Q: What is the starting design, and how does it sit on its target?

A: The target is a cupin type-2 domain-containing protein from Pseudomonadota, possibly just one domain of it.

Target sequence: MAGLNEHGHGTWDGIEREVLTPRIERQVVNGDALMMAKLFMKKGAFVATHSHPNEQFTVILSGRLLFRYGERLEHEAEVGPGGILHLPANLPHNALCLEDAVDLDIFTPPRSDWLEPGGNRYFEREPAEPARG

Starting 84-residue minibinder: QMETYYIYIFMAEKDDEEDGVYFEMPMEYANLDDARDDAERYYDRFARYVDEDEILVIDLADADGNLLYRRANEETDVDLSAFQ

All structures and binding effects here are computed, and none comes from an experiment. The binder's first two strands and first helix cover a hydrophobic patch on the target's strands, formed by Phe46, Leu66, Leu96 and Leu98. Around it, binder Arg45 pairs with target Glu76 and Glu78, and binder Asp51 and Glu54 pair with target Lys43. This design is the first baseline.

Q: What does Phe23Met + Met27Ile + Arg45Lys do?

A: It gives a predicted loss. On the second strand, Met23 keeps the phenylalanine's contacts with target Phe46, Asn94 and Leu96 but misses Ala95, while Ile27 still meets target Arg68. On the helix, Lys45 retains the salt bridges and adds target Leu66. Such modest changes do not clearly explain the result.

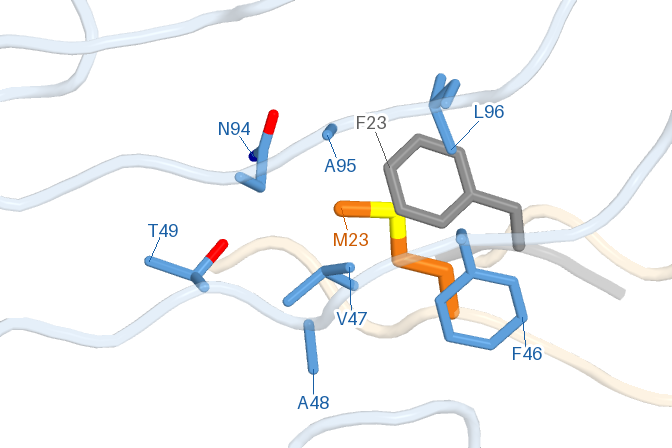
Phe23Met near target Phe46, Asn94 and Leu96, with the old side chain gray, the new one orange and target residues blue. Dashes in these pictures mark polar contacts in a single prediction; some don't hold up in repeat predictions, and the text doesn't count them.

Q: How about Val21Ser + Phe23Met + Tyr42Ser?

A: This brings a large predicted gain and becomes the baseline. On the second strand, Val21 lay against target Phe46, whereas Ser21 hydrogen-bonds to the backbone of target Gly44. Met23 sits as in the previous design. Shrinking Tyr42 on the helix gives up a hydrogen bond to target Glu76, and binder Asp38 now pairs with target Arg68. Serine's new bond may help, but the credit belongs to the set.

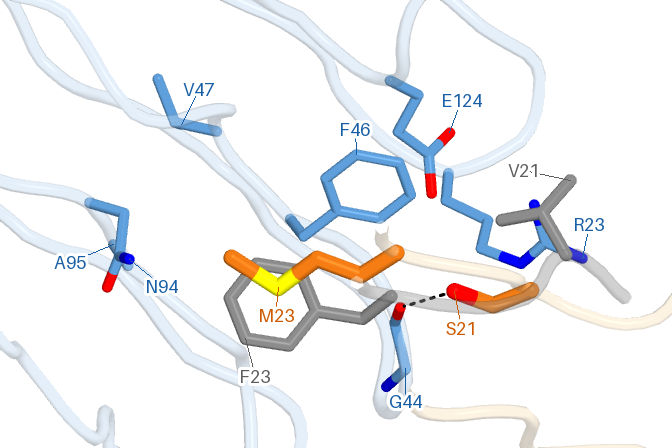
Phe23Met and Val21Ser beside target Gly44, Phe46 and Asn94.

Q: What happens with Arg41Tyr + Arg45Met, both on the helix?

A: Affinity is expected to fall sharply. Both arginines formed salt bridges with target Glu76, and Arg45 also with Glu78. Tyr41 substitutes a hydrogen bond, while Met45 only grazes those glutamates and target Leu66. The helix plausibly suffers from losing charge pairing and packing together.

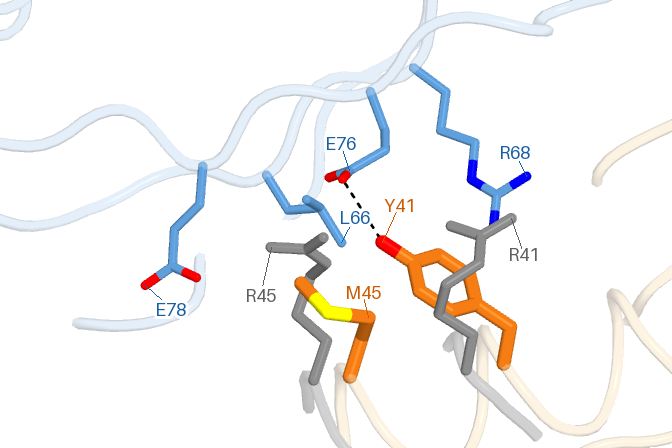
Arg45Met and Arg41Tyr facing target Leu66, Arg68, Glu76 and Glu78.

Q: And Tyr22Gln + Arg45Glu + Tyr49Ala?

A: The result is a predicted loss. Tyr49, on the helix, lay across target Arg64, Leu98 and Glu99 and hydrogen-bonded to Glu78 and Lys43; alanine reaches only target Leu96. Glu45 brings a negative charge near target Glu76, and strand position 22 stays marginal. The binder also moves, breaking Ser21's hydrogen bond, perhaps because the tyrosine helped seat it.

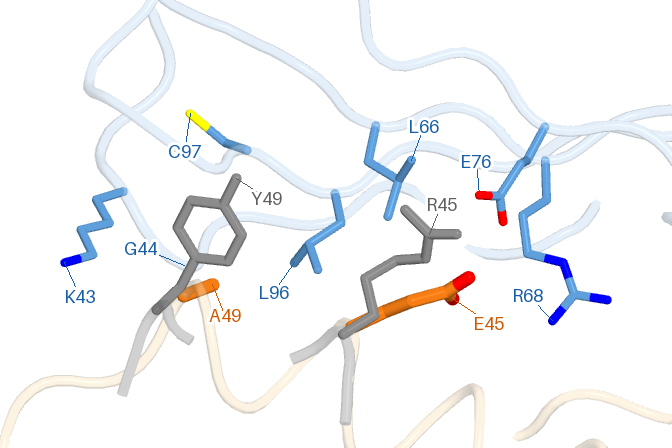
Tyr49Ala and Arg45Glu near target Lys43, Glu76 and Leu96, with the old binder overlaid on the new pose.

Q: What comes of Ser21Tyr + Asp38Glu + Tyr49Lys?

A: A large predicted loss follows, and the binder cannot be placed reliably, so its new contacts are unknown. Tyrosine may be too big for Ser21's spot against target Gly44, and lysine lacks Tyr49's broad ring. Glu38 lengthens the partner of target Arg68. Any of these could contribute.

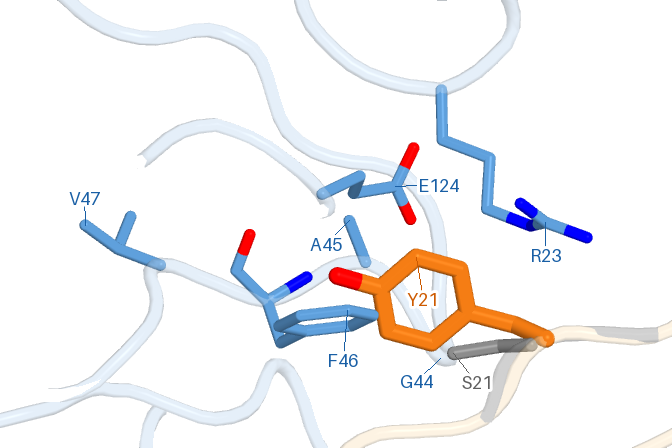
Ser21Tyr near target Arg23, Gly44 and Phe46, with the variant overlaid on the earlier design's pose.

Q: How does Asp19Glu + Gly20Ala + Arg48Gln fare?

A: It is expected to reduce affinity greatly. Loop residues Asp19 and Gly20 made backbone hydrogen bonds with target Arg23, which their replacements merely brush. On the helix, neutral Gln48 gives up the arginine's salt bridge to target Glu78. Polar links thus disappear at separate edges of the interface.

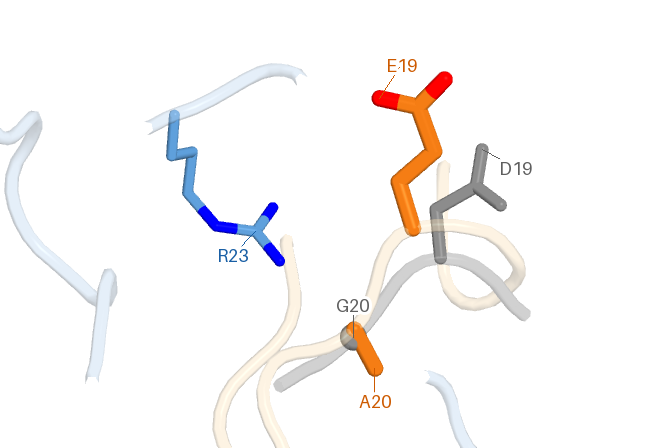
Gly20Ala and Asp19Glu beside target Arg23, with the old binder overlaid on the new pose.

Q: What about Met27Ile + Phe46Ile?

A: The pair is expected to enhance affinity and becomes the baseline. Ile46, on the helix, meets target Leu66, Leu96 and Leu98 just as phenylalanine did. Ile27 keeps target Leu73 but leaves Arg68, and binder Met11 gains contact with target Gly44 and Leu96. A compact, branched side chain may nest better among the leucines, though neither swap is isolated.

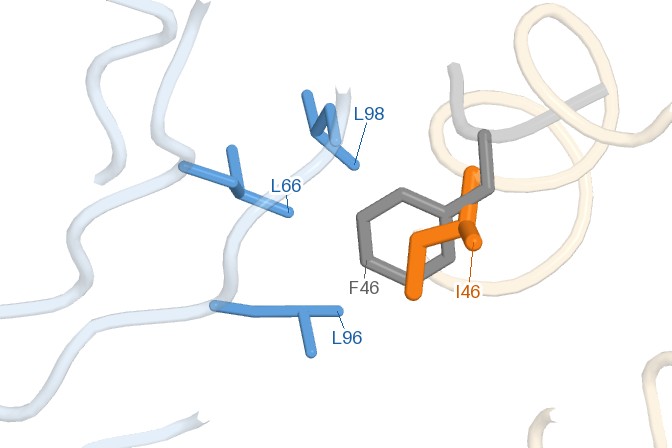
Phe46Ile against target Leu66, Leu96 and Leu98.

Q: What is the effect of Ile46Leu + Arg48Glu + Glu54Val?

A: The predicted loss is large. Leu46 keeps target Leu66 and Leu96 but misses Leu98. Reversing the charge at 48 removes the salt bridge to target Glu78, and Val54, on the third strand, cannot pair with target Lys43 as glutamate did. Both the hydrophobic center and its charged rim lose contacts.

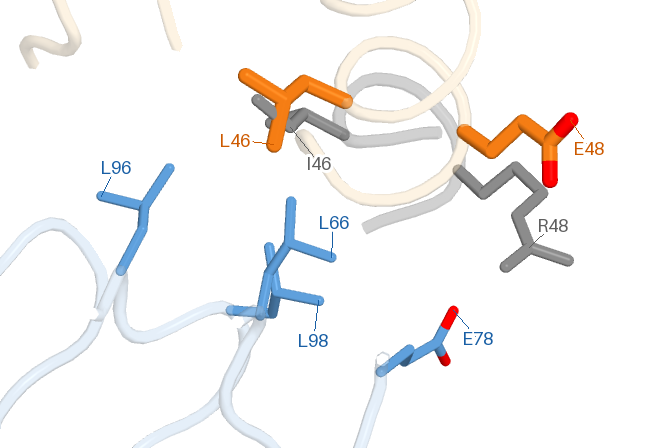
Ile46Leu and Arg48Glu near target Leu66, Glu78, Leu96 and Leu98.

Q: And Arg48His + Glu54Ile?

A: This comes out as a predicted loss. The salt bridges to target Glu78 and Lys43 vanish, and neither new residue holds on to the target. Histidine is shorter than arginine and mostly neutral, and isoleucine is nonpolar. With other contacts unchanged, at least one of these charge pairs probably matters.

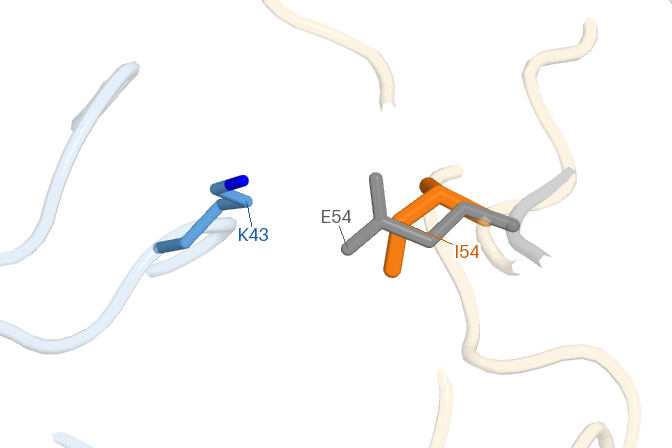
Glu54Ile beside target Lys43.

Q: Where does Met23Ile + Asp38Trp + Arg45His lead?

A: It leads to a large predicted loss. Ile23 touches target Phe46 but no longer Asn94 or Leu96, suggesting that methionine's reach is useful. On the helix, Trp38 rests against target Arg68 without the salt bridge, and His45 offers only hydrogen bonds to the target glutamates. Binder Ile9, Ile27 and Ile46 also shed hydrophobic contacts.

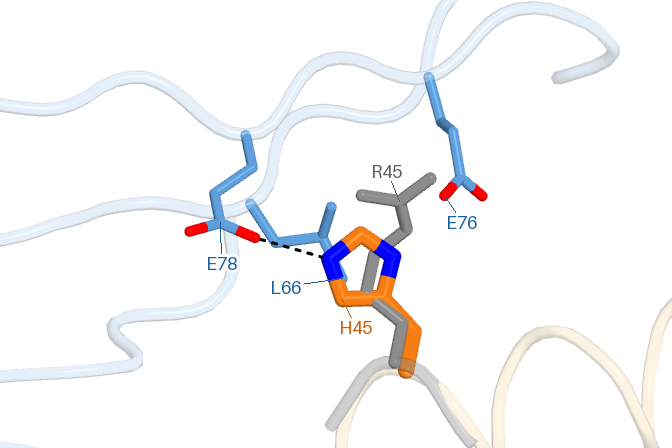
Arg45His facing target Leu66, Glu76 and Glu78.

Q: What does Ser21Ala + Glu28Tyr + Glu54Gln do?

A: Affinity is expected to drop. Without a hydroxyl, Ala21 loses the hydrogen bond to target Gly44, though it still touches target Phe46. Gln54 reduces the salt bridge with target Lys43 to a hydrogen bond. Tyr28, on the second strand, leans more fully on target Arg72, which apparently does not compensate.

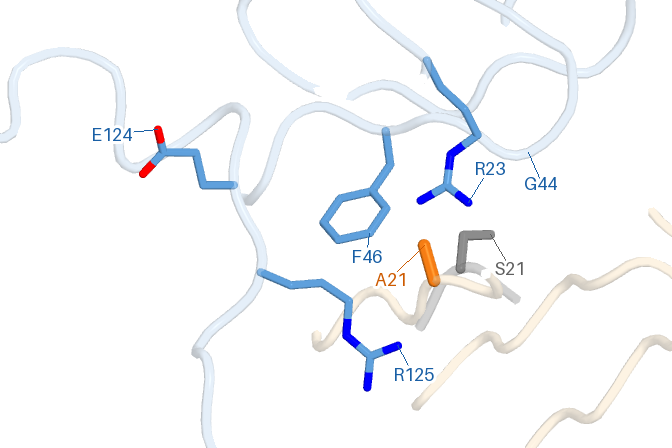
Ser21Ala near target Arg23, Gly44 and Phe46.

Q: How about Met11Ala + Glu28Asn + Glu54Ser?

A: These swaps are expected to reduce affinity substantially. Met11 reached from the first strand to target Gly44 and Leu96, and alanine falls short of both. Ser54 leaves target Lys43, while Asn28, like the glutamate, only skims target Arg72. The shortened side chains at 11 and 54 are the likelier causes.

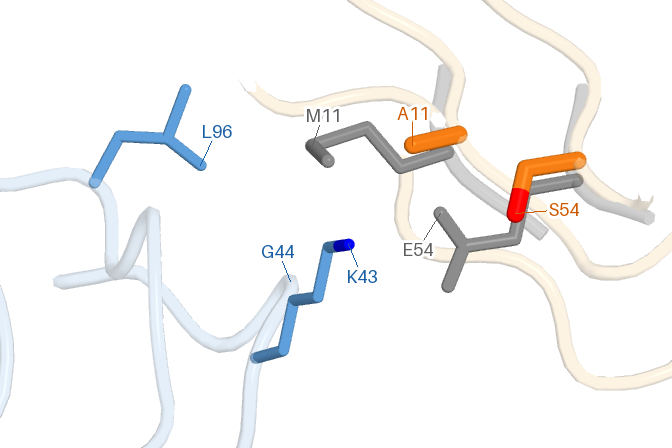
Met11Ala and Glu54Ser near target Lys43, Gly44 and Leu96.

Q: What happens with Tyr8Glu + Arg45Val + Gln84Arg?

A: There is a predicted gain, making this the baseline. Val45 gives up the arginine's salt bridges but sits against target Leu66 and Glu78, while binder Arg41 regains its pairing with target Glu76. Glu8, on the first strand, just reaches target Arg132, and terminal Arg84 puts a positive charge near that same arginine; neither position had a lasting contact before. Position 45 evidently can do without a charge, and valine may suit the neighboring leucine, though its share is uncertain.

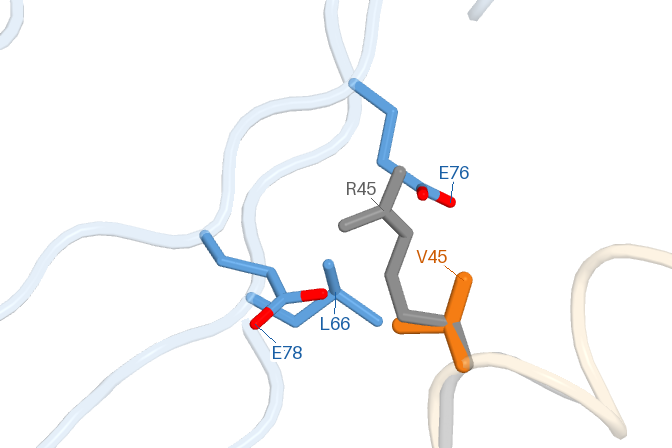
Arg45Val beside target Leu66, Glu76 and Glu78.

Q: And Tyr22Phe + Asp44Asn + Val57Ile?

A: Predicted affinity is essentially unchanged, so the baseline stays. Phe22 loses the tyrosine's contact with target Glu126, and binder Asp51 no longer pairs with target Lys43. Position 44 on the helix and 57 on the third strand stay clear of the target, which may explain why these conservative swaps are tolerated.

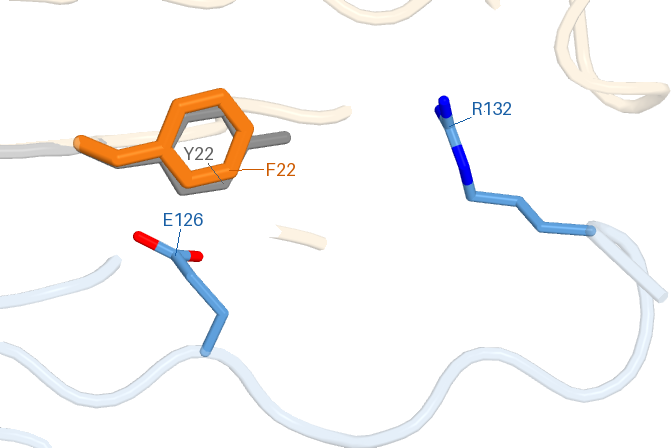
Tyr22Phe near target Glu126 and Arg132.

Q: What comes of Glu28Lys + Glu54Val?

A: A large loss is predicted. Val54 forfeits the salt bridge to target Lys43, and Lys28 loses the faint contact with target Arg72, whose charge it now shares. The binder settles differently, with Ile9 and Met23 coming off target Leu96. Losing an acidic anchor may let the hydrophobic center slip.

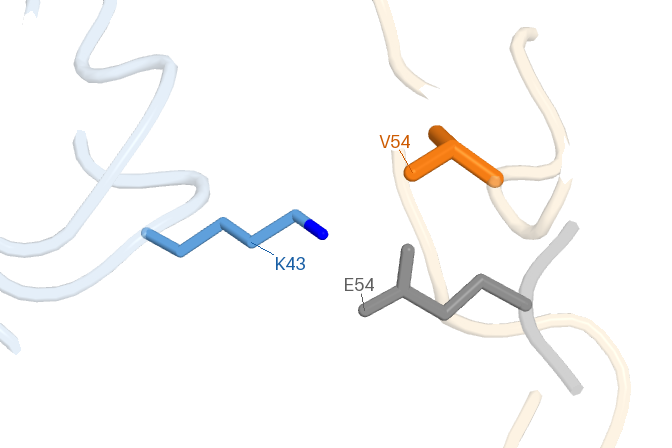
Glu54Val beside target Lys43.

Q: How does Gly20Tyr + Ser21Asp + Ile27Glu fare?

A: It shows a large predicted loss, with no trustworthy placement on the target. Explanations are therefore tentative: Tyr20 adds bulk to the loop near target Arg23, Asp21 puts a charge where serine bonded to target Gly44, and Glu27 replaces a hydrophobic partner of target Leu73.

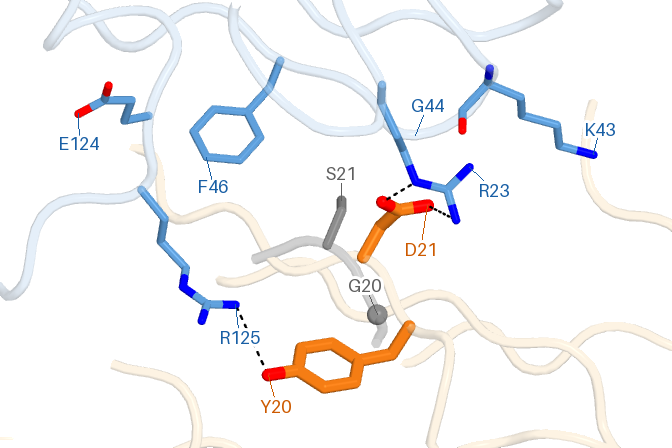
Ser21Asp and Gly20Tyr near target Arg23, Lys43, Gly44 and Phe46.

Q: What about Ile27Trp + Asp38Trp + Phe83Arg?

A: Affinity is expected to decline steeply. Trp27 still meets target Leu73, and Arg83, near the chain's end, loses only a slight touch with target Glu126. The clearest change is that Trp38 again trades the salt bridge with target Arg68 for simple packing, suggesting that bulk cannot replace that charge.

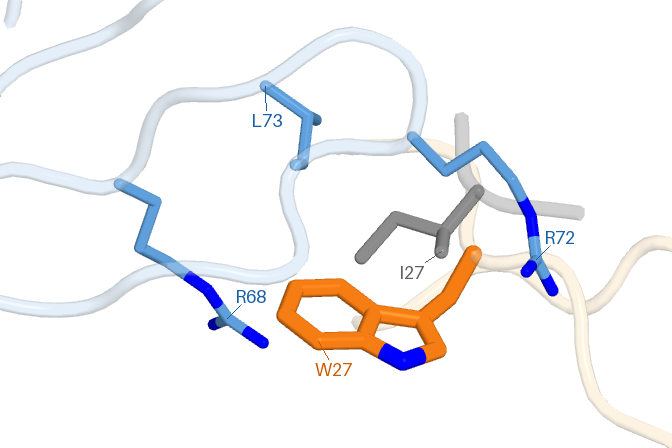
Ile27Trp near target Arg68, Arg72 and Leu73.

Q: What is the effect of Tyr6Gln + Gly20Gln + Pro26Phe?

A: Neither gain nor loss is predicted, and the swaps are not kept. Gln6, on the first strand, leaves target Arg132, and Phe26, on the second, stays as peripheral as proline. Gln20 makes a backbone hydrogen bond with target Arg23, so glycine is not required there. Binder Asp19 gains a salt bridge to target Arg23 while Arg41 loses its own to target Glu76, and these changes may offset each other.

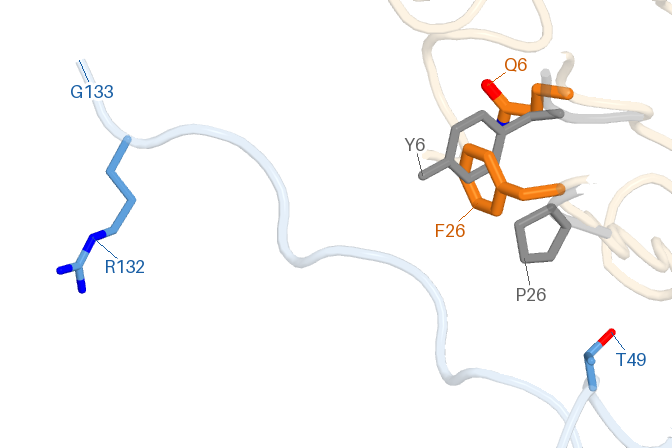
Pro26Phe and Tyr6Gln near target Thr49, Arg132 and Gly133.

Q: Which design comes out best overall?

A: The one carrying Tyr8Glu + Val21Ser + Phe23Met + Met27Ile + Tyr42Ser + Arg45Val + Phe46Ile + Gln84Arg. It shows a large predicted gain over the start, with a confidently modelled interface.

Its sequence: QMETYYIEIFMAEKDDEEDGSYMEMPIEYANLDDARDDAERSYDVIARYVDEDEILVIDLADADGNLLYRRANEETDVDLSAFR

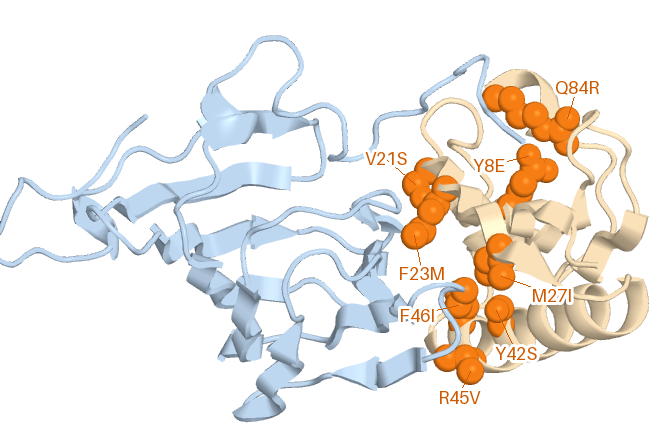
The whole final complex, with the target pale blue, the binder pale orange and side chains that differ from the start as orange spheres.

Q: What does this target want from a binder?

A: The predictions favor a hydrophobic center of medium-sized side chains. Binder Ile9, Met11, Met23 and Ile46 converge on target Leu96, with Met23 also covering target Phe46. Val45 meets target Leu66, and Ile27 meets target Leu73. Beside these, they favor a small hydrogen-bonding serine at 21 for the backbone of target Gly44, and a tyrosine at 49 spanning target Arg64, Glu78 and Leu98.

At the rim, they favor complementary charges: binder Asp38 for target Arg68, Arg48 for target Glu78, Glu54 for target Lys43 and, less firmly, Arg41 for target Glu76.

They disfavor removing the charges at 38, 48 or 54, placing bulk or charge at 21, shortening Met11 or Met23, and replacing Tyr49. Because the swaps come in groups, each preference is an inference, best supported where it recurs, as with Ser21, Arg48 and Glu54.